How does an antibody grip a small nonpolar patch ringed by charges? On the two-component response regulator YesN from Paenibacillus, a helical site presents a tyrosine and two leucines among lysines, glutamates and an arginine. Covering the patch frees it from water, but any charge buried along with it needs a new partner. All structures and binding effects here are inferred by computation, not observed in experiments.

Target sequence: MTDETFVQYRIKKRMEKAKKLLAIPHYKITDISFEVGYADHPHFTKTFKKVTGRTPSEYRELLGIE

Starting antibody Fv: VH: QVQLQESGPGLVKPSETLSLTCTVSGGSISNSNFAWGWIRQPPGKGLEWIGSILDSGTTYYNPSLKSRVTISVDTSKNQFSLKMNSMTAADTAVYYCARQFALLLAESGGYNLTLLEYWGQGTLVTVSS VL: QSALTQPPSVSGAPGQRVAISCTGSSANIGAGSPVHWYQQLPRTAPKLLIYGRKRRASGVPDRFSGSQSGTSASLVITGLQPEDEADYFCQSYDRRLNAQVFGTGTKVTVL

Structure prediction before any mutation:
Amino acid sequence: MTDETFVQYRIKKRMEKAKKLLAIPHYKITDISFEVGYADHPHFTKTFKKVTGRTPSEYRELLGIE
Amino acid sequence: QVQLQESGPGLVKPSETLSLTCTVSGGSISNSNFAWGWIRQPPGKGLEWIGSILDSGTTYYNPSLKSRVTISVDTSKNQFSLKMNSMTAADTAVYYCARQFALLLAESGGYNLTLLEYWGQGTLVTVSS
Amino acid sequence: QSALTQPPSVSGAPGQRVAISCTGSSANIGAGSPVHWYQQLPRTAPKLLIYGRKRRASGVPDRFSGSQSGTSASLVITGLQPEDEADYFCQSYDRRLNAQVFGTGTKVTVL
Repeated sequence: MTDETFVQYRIKKRMEKAKKLLAIPHYKITDISFEVGYADHPHFTKTFKKVTGRTPSEYRELLGIE
Repeated sequence: QVQLQESGPGLVKPSETLSLTCTVSGGSISNSNFAWGWIRQPPGKGLEWIGSILDSGTTYYNPSLKSRVTISVDTSKNQFSLKMNSMTAADTAVYYCARQFALLLAESGGYNLTLLEYWGQGTLVTVSS
Repeated sequence: QSALTQPPSVSGAPGQRVAISCTGSSANIGAGSPVHWYQQLPRTAPKLLIYGRKRRASGVPDRFSGSQSGTSASLVITGLQPEDEADYFCQSYDRRLNAQVFGTGTKVTVL
């Protein structure tokens, strides 16, 4: 109960931060992954897609910067 | 998996208010990644975006329609709604609800709305005396 | 005055290539707003086909492709199939109109 709620809250906050960083032109997705707390870039990509329905690169493309 | 279904009257008299509801199933409307939109299509014609709403209640309206449109959300019922005042024959159309993708903007704290991934089946609204 | 203009119709025989243009302006496609494409089969709702200029939605065959350059976008269907007979609409954001805008629509006829 509390541990799953805390984990989901942390993921939500990390993904919110990731969305803001993706809006910065030329900020490497691997650097964003590390900055929001993921050492494993594929894990970040899968989690981001699970939460948002899009990969980080797709999200950036929709913003019109890639 | 997400499904959207429009409901409301199919016939509206001139000068009256259209009221439609979209019921969302297979997913929660309370999700900051999405906006919930209304689009219409006059018979045999193209598509016009009416407006969209976030789960927070923040609305985005087509400025050409804004003066007579109100979109609302009820997260407890997993529904969102359209009211359009002062209906005329030109408003006869199929009305669709849809889930729209919402992009968080870094500086403004607002959202950039984009693709419409899941659509309802549409409901024909005829404006006739 | 549509913000995004498409040819009213295009046609091709099965197996052929057709292309659908979506012509915009500096206020929409020319400002870098990505173009999305929708397929509308007769008497059905639009279905997302191509998004973010060139990405195919889930389940969309690779004979559908999109591109965007300058103030225009293009949807190309290769290996045209009878089931591709539908209306096709482009969509983008227009910052002069402050609105999501759809193209005028193109009817694809399979001969």

H: and L: mark the antibody's heavy and light chains, each numbered sequentially, and unprefixed residues belong to the target. The parent is the best design so far. At the start, CDR-H3 covers Tyr59, Leu62 and Leu63, CDR-H1 reaches Lys19, and CDR-L2 meets Glu58 and Glu61.

What happens when CDR-H3 receives both H:L103M and H:L115F?

Prediction: Predicted affinity decreases sharply. In the parent, H:Leu103 rests on Tyr59, Leu62 and Leu63, and H:Leu115 on Arg54 and Leu62. The variant cannot be placed reliably on the target, so its contacts are unknown. A longer side chain and a bulkier one may crowd Leu62, but their effects cannot be separated. The parent stays.

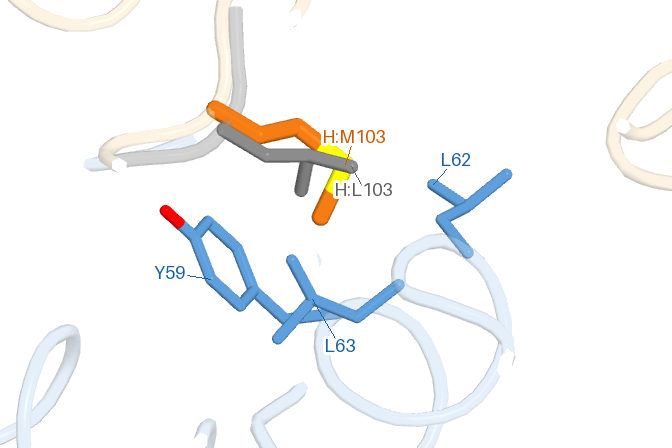
H:L103M, with the old side chain in gray, the new one in orange, and target residues Tyr59, Leu62 and Leu63 in blue. The close-ups each come from a single predicted structure, whose polar contacts are dashed; the text follows the consensus of the predictions, so the two can differ.

What if H:L103M is paired with L:G52K in CDR-L2?

Prediction: The result is a large predicted loss. L:Gly52 only grazes Glu61 and Leu62, and no dependable structure shows where either new side chain goes. Lysine could in principle pair with Glu61, but a glycine site may lack room for it, and the methionine could also be responsible. Neither is kept.

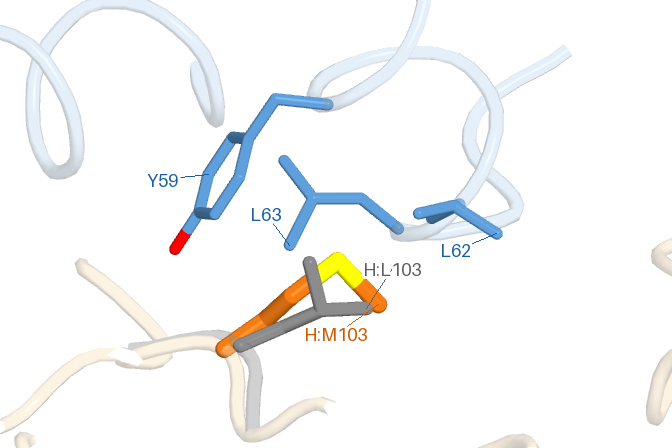
H:L103M beside target residues Tyr59, Leu62 and Leu63.

How does H:L115I fare together with L:G32R in CDR-L1?

Prediction: The pair is predicted to impair binding and is set aside. Isoleucine keeps the leucine's contact with Leu62 but gives up Arg54, while L:Arg32 merely brushes Gly64, as the glycine did. Framework residue L:Tyr51 shifts its packing from Arg54 to Leu62, and L:Pro34 loses Leu62. The packing around these two target residues seems disturbed, with no salt bridge from the new arginine in return.

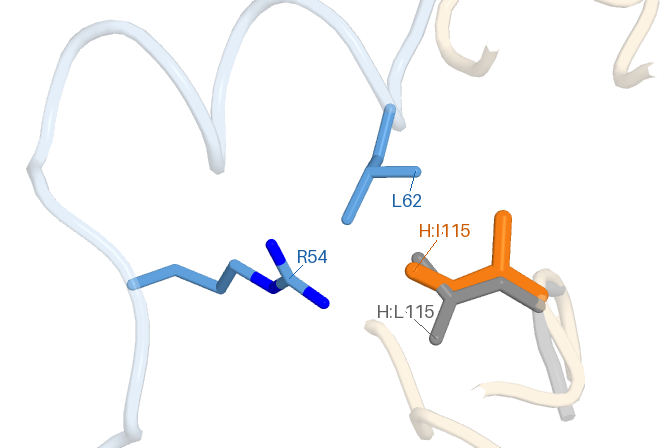
H:L115I with target residues Arg54 and Leu62.

What follows from replacing two CDR-L2 arginines, through L:R53L and L:R55S?

Prediction: Predicted affinity decreases, so the parent stands. L:Arg55 forms salt bridges with Glu58 and Glu61, lies against Glu58 and hydrogen-bonds to Ser57; serine offers only a hydrogen bond to Glu61. L:Arg53 skims Glu61, Gly64 and Glu66, and leucine skims Glu61 alone. Although L:Pro34 picks up Gly64, losing both reach and positive charge along this acidic edge probably costs more.

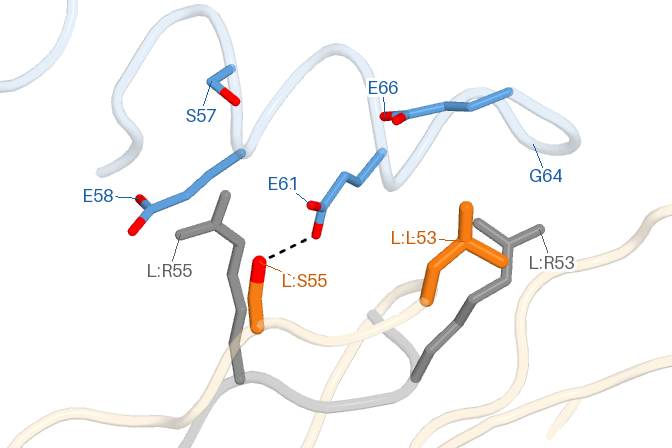
L:R55S and L:R53L with target residues Ser57, Glu58, Glu61, Gly64 and Glu66.

What does H:N112S do in CDR-H3?

Prediction: It brings a predicted gain, and this variant becomes the parent. Neither asparagine nor serine holds a lasting contact with the target, so the contacts do not explain the result. An effect on the loop's shape is one possibility.

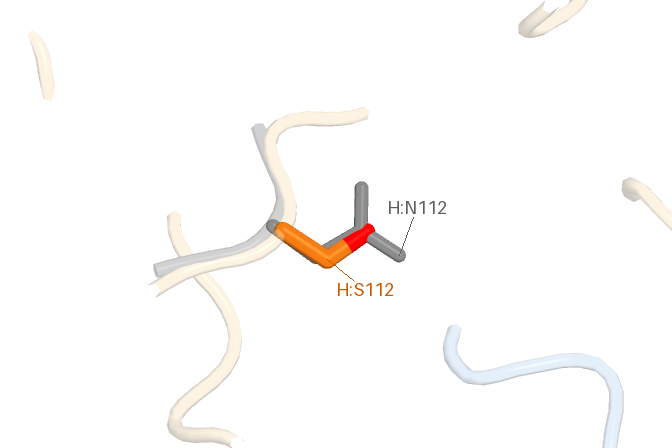
H:N112S, with no target residue near enough to be drawn.

What is the effect of H:L115F alone on this parent?

Prediction: It is predicted to impair binding greatly and is dropped. Here the leucine packs against Leu62, whereas phenylalanine reaches Arg54 as well. L:Arg53 gains a hydrogen bond to the Glu61 backbone, but L:Tyr51 loses its hydrogen bond to Arg54. In these surroundings, the ring may add contact at the expense of the polar arrangement around Arg54.

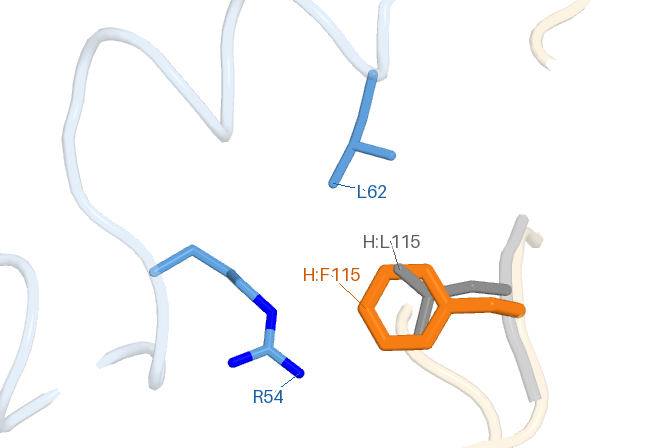
H:L115F next to target residues Arg54 and Leu62.

How does the design respond to H:L104P with H:L115I, both in CDR-H3?

Prediction: A large predicted loss leaves the parent in place. H:Leu104 lies along Lys19 and Lys20, and its backbone hydrogen-bonds to Tyr59, while H:Leu115 touches Leu62. The variant yields no trustworthy bound arrangement. Proline restricts the backbone and lacks an amide hydrogen, so it may distort the loop, though the isoleucine could contribute too.

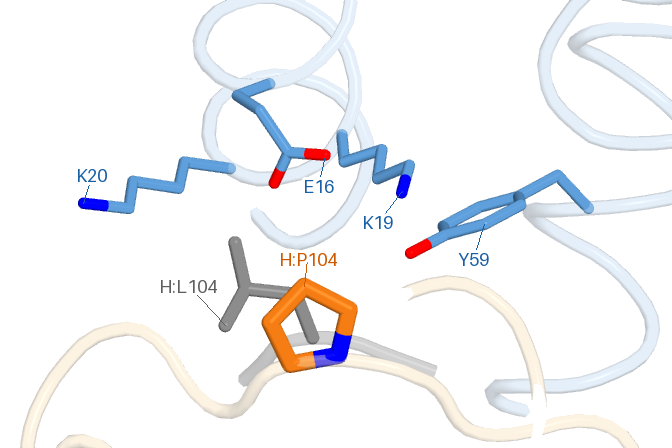
H:L104P among target residues Glu16, Lys19, Lys20 and Tyr59.

What happens with H:N33G in CDR-H1?

Prediction: Predicted affinity decreases steeply, and the asparagine stays. H:Asn33 hydrogen-bonds to Lys19 and the Val51 backbone while resting against Thr52. Glycine retains only a faint touch on Lys19, and the L:Tyr51 hydrogen bond to Arg54 also disappears. The amide, able both to donate and to accept hydrogen bonds, appears well suited to bridging these two parts of the target.

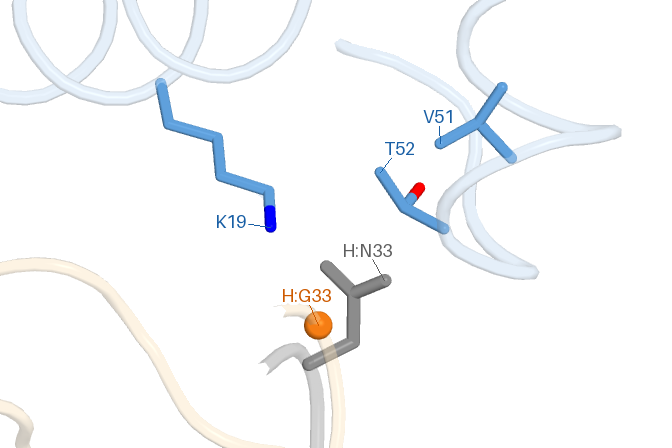
H:N33G with target residues Lys19, Val51 and Thr52.

What comes of combining H:L103V with L:R55Y?

Prediction: Together they are predicted to improve binding, and both enter the parent. Valine covers Tyr59, Leu62 and Leu63 as leucine did, with a shorter, less flexible side chain. Tyrosine gives up the arginine's salt bridges to Glu58 and Glu61, but lies against both residues and hydrogen-bonds to Glu61. Its ring may supply surface that the earlier serine could not. Elsewhere, H:Ser32 gains hydrogen bonds to Glu16 and Lys19, and L:Tyr51 settles against Glu58. This variant alone cannot divide the credit.

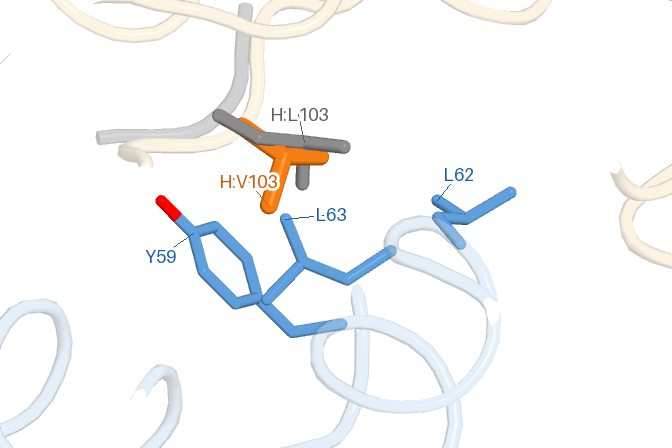
H:L103V against target residues Tyr59, Leu62 and Leu63.

What if CDR-H3 now takes H:F101E and H:V103M?

Prediction: There is a large predicted loss, and neither is retained. H:Phe101 spans Thr52, Arg54, Tyr59 and Leu62, whereas glutamate engages only Arg54, with which it forms a salt bridge. Methionine keeps the valine's partners, but H:Ser32 loses its bond to Lys19 and H:Leu115 the contact it has with Arg54 in this parent. A charge pair is probably poor compensation for broad aromatic packing, although methionine may share the blame.

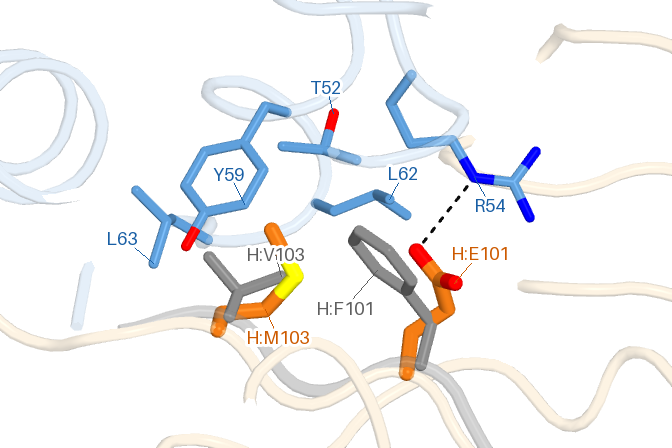
H:F101E and H:V103M with target residues Thr52, Arg54, Tyr59, Leu62 and Leu63.

How does L:G52F in CDR-L2 affect the design?

Prediction: This substitution is predicted to impair binding severely, so glycine remains. L:Gly52 sits just within reach of Glu61 and Leu62, and with phenylalanine no convincing complex emerges. As with the earlier lysine, there may be too little room, or the loop may need a backbone shape that glycine adopts most easily.

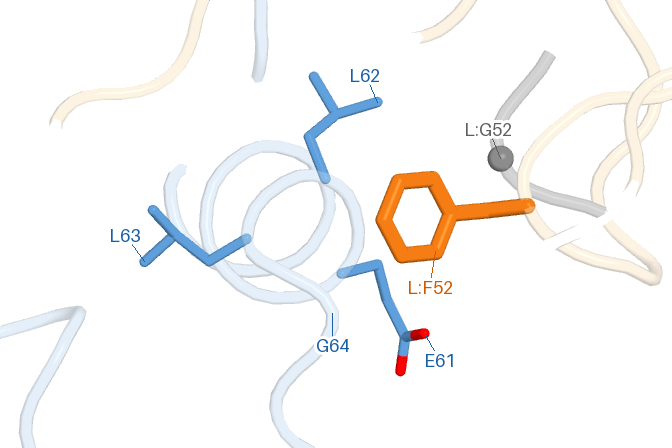
L:G52F near target residues Glu61, Leu62, Leu63 and Gly64.

And L:P34Q, in CDR-L1?

Prediction: Predicted affinity decreases greatly, and the parent is unchanged. Proline fits against Leu62 and Gly64, while glutamine makes only glancing contact with these and Glu61. H:Leu104 also slips off Lys19. A compact nonpolar ring likely suits the Leu62 surface better than a flexible polar chain.

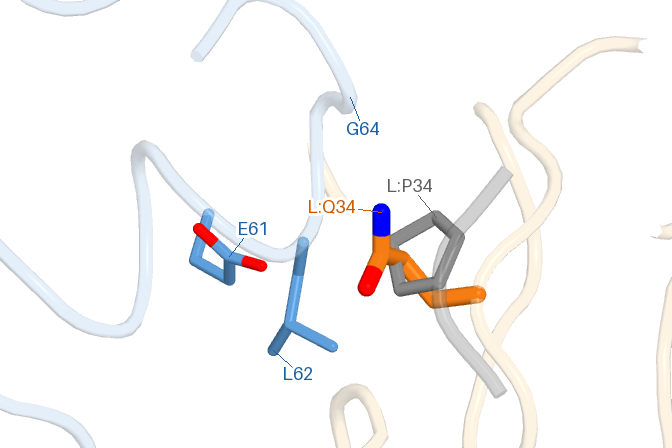
L:P34Q beside target residues Glu61, Leu62 and Gly64.

What happens when H:L115F is joined by L:Y93L in CDR-L3?

Prediction: A predicted gain makes this variant the parent. Phenylalanine contacts Arg54 and Leu62, as the leucine does in the outgoing parent. Neither L:Tyr93 nor L:Leu93 steadily touches the target, but L:Arg95 gains a hydrogen bond to the Leu63 backbone. H:L115F alone gave a large predicted loss earlier, so context evidently matters; this time L:Tyr51 keeps its bond to Arg54. The smaller L:Leu93 might make room for the ring, but H:Val103 and L:Tyr55 have also arrived since then and could account for the difference.

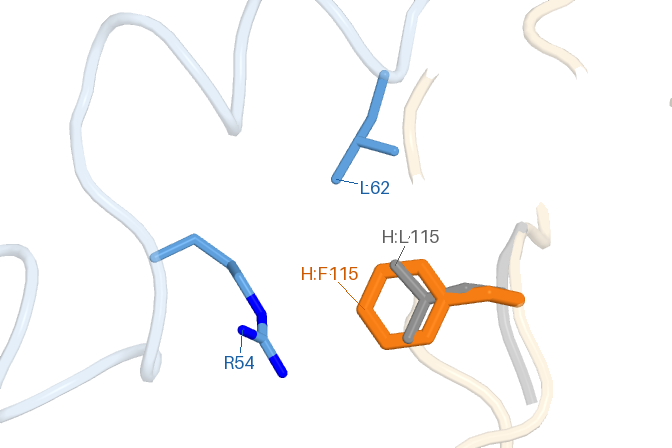
H:L115F with target residues Arg54 and Leu62.

What does H:V103L, a return to the starting residue, do here?

Prediction: It is predicted to impair binding, so valine is kept. Both side chains touch Tyr59, Leu62 and Leu63, but with leucine H:Thr114 loses its packing on Leu62, and L:Tyr51 its packing on Glu58. This single substitution isolates a preference for valine in the present background, perhaps because a shorter side chain lets the rest of the interface draw closer.

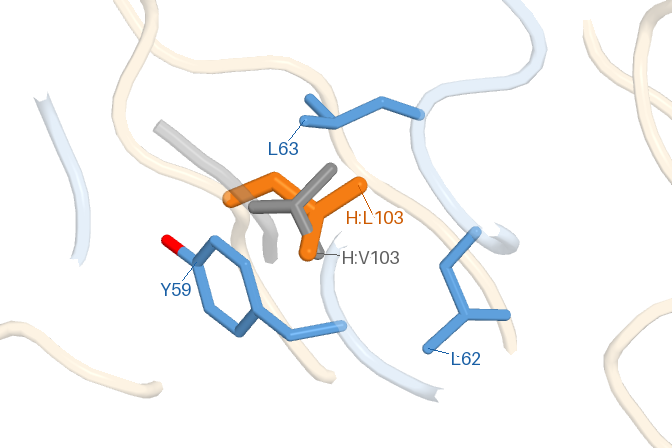
H:V103L against target residues Tyr59, Leu62 and Leu63.

How do the neighboring substitutions H:V103W and H:L104Y fare?

Prediction: They give a large predicted loss and are discarded. In the parent, valine covers the nonpolar patch, while leucine lies along Lys19 and Lys20 with its backbone bonded to Tyr59. The variant's position on the target is too uncertain to assign contacts. Two large rings probably overfill the space, though either might do so alone.

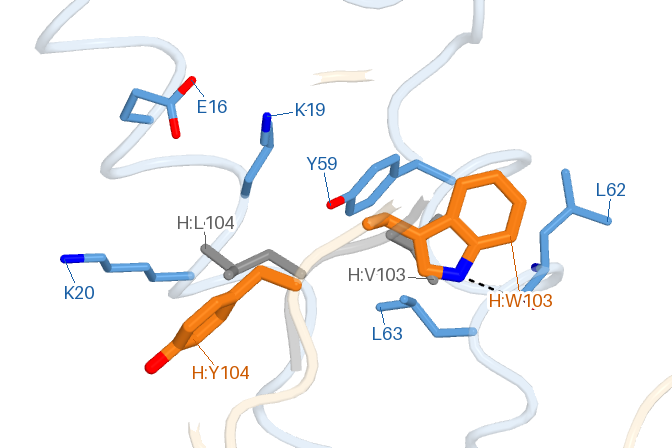
H:V103W and H:L104Y with target residues Glu16, Lys19, Lys20, Tyr59, Leu62 and Leu63.

The best design overall carries H:L103V, H:N112S, H:L115F, L:R55Y and L:Y93L. It shows a large predicted gain over the start, and its interface is modelled with confidence.

Final sequence: VH: QVQLQESGPGLVKPSETLSLTCTVSGGSISNSNFAWGWIRQPPGKGLEWIGSILDSGTTYYNPSLKSRVTISVDTSKNQFSLKMNSMTAADTAVYYCARQFAVLLAESGGYSLTFLEYWGQGTLVTVSS VL: QSALTQPPSVSGAPGQRVAISCTGSSANIGAGSPVHWYQQLPRTAPKLLIYGRKYRASGVPDRFSGSQSGTSASLVITGLQPEDEADYFCQSLDRRLNAQVFGTGTKVTVL

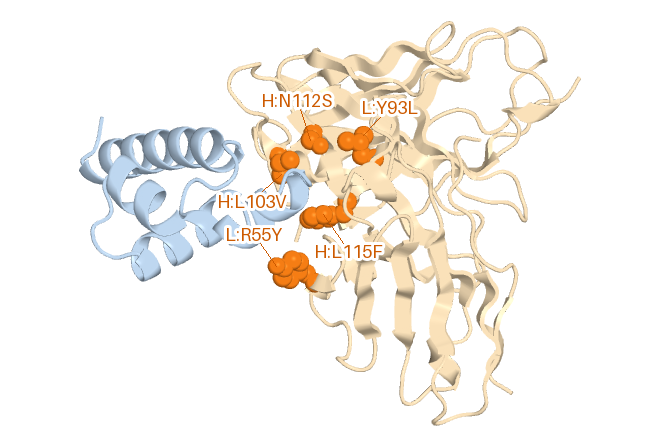
The whole final complex, with the target in pale blue, the antibody in pale orange and side chains that differ from the start as orange spheres.

For this target, the predictions favor a closely fitted nonpolar cover over Tyr59, Leu62 and Leu63: an aromatic ring at H:Phe101, a small branched side chain at H:Val103, and compact H:Thr114 and L:Pro34 beside Leu62. H:Leu104 extends that cover along Lys19 and Lys20. H:Phe115 is favored only in the background containing L:Leu93, H:Val103 and L:Tyr55, while H:Ser112 helps without steady contact.

Around the rim, they favor polar partners: H:Ser32 and H:Asn33 for Lys19, H:Glu117 and L:Tyr51 for Arg54, and side chains with reach, such as L:Arg53 and L:Tyr55, along the glutamates. They argue against bulk at L:Gly52, removing the H:Asn33 amide, or replacing L:Pro34 with a flexible polar chain. With less certainty, because these substitutions came in pairs, they also warn against a negative charge in place of H:Phe101, methionine or tryptophan in place of H:Val103, and proline or tyrosine in place of H:Leu104.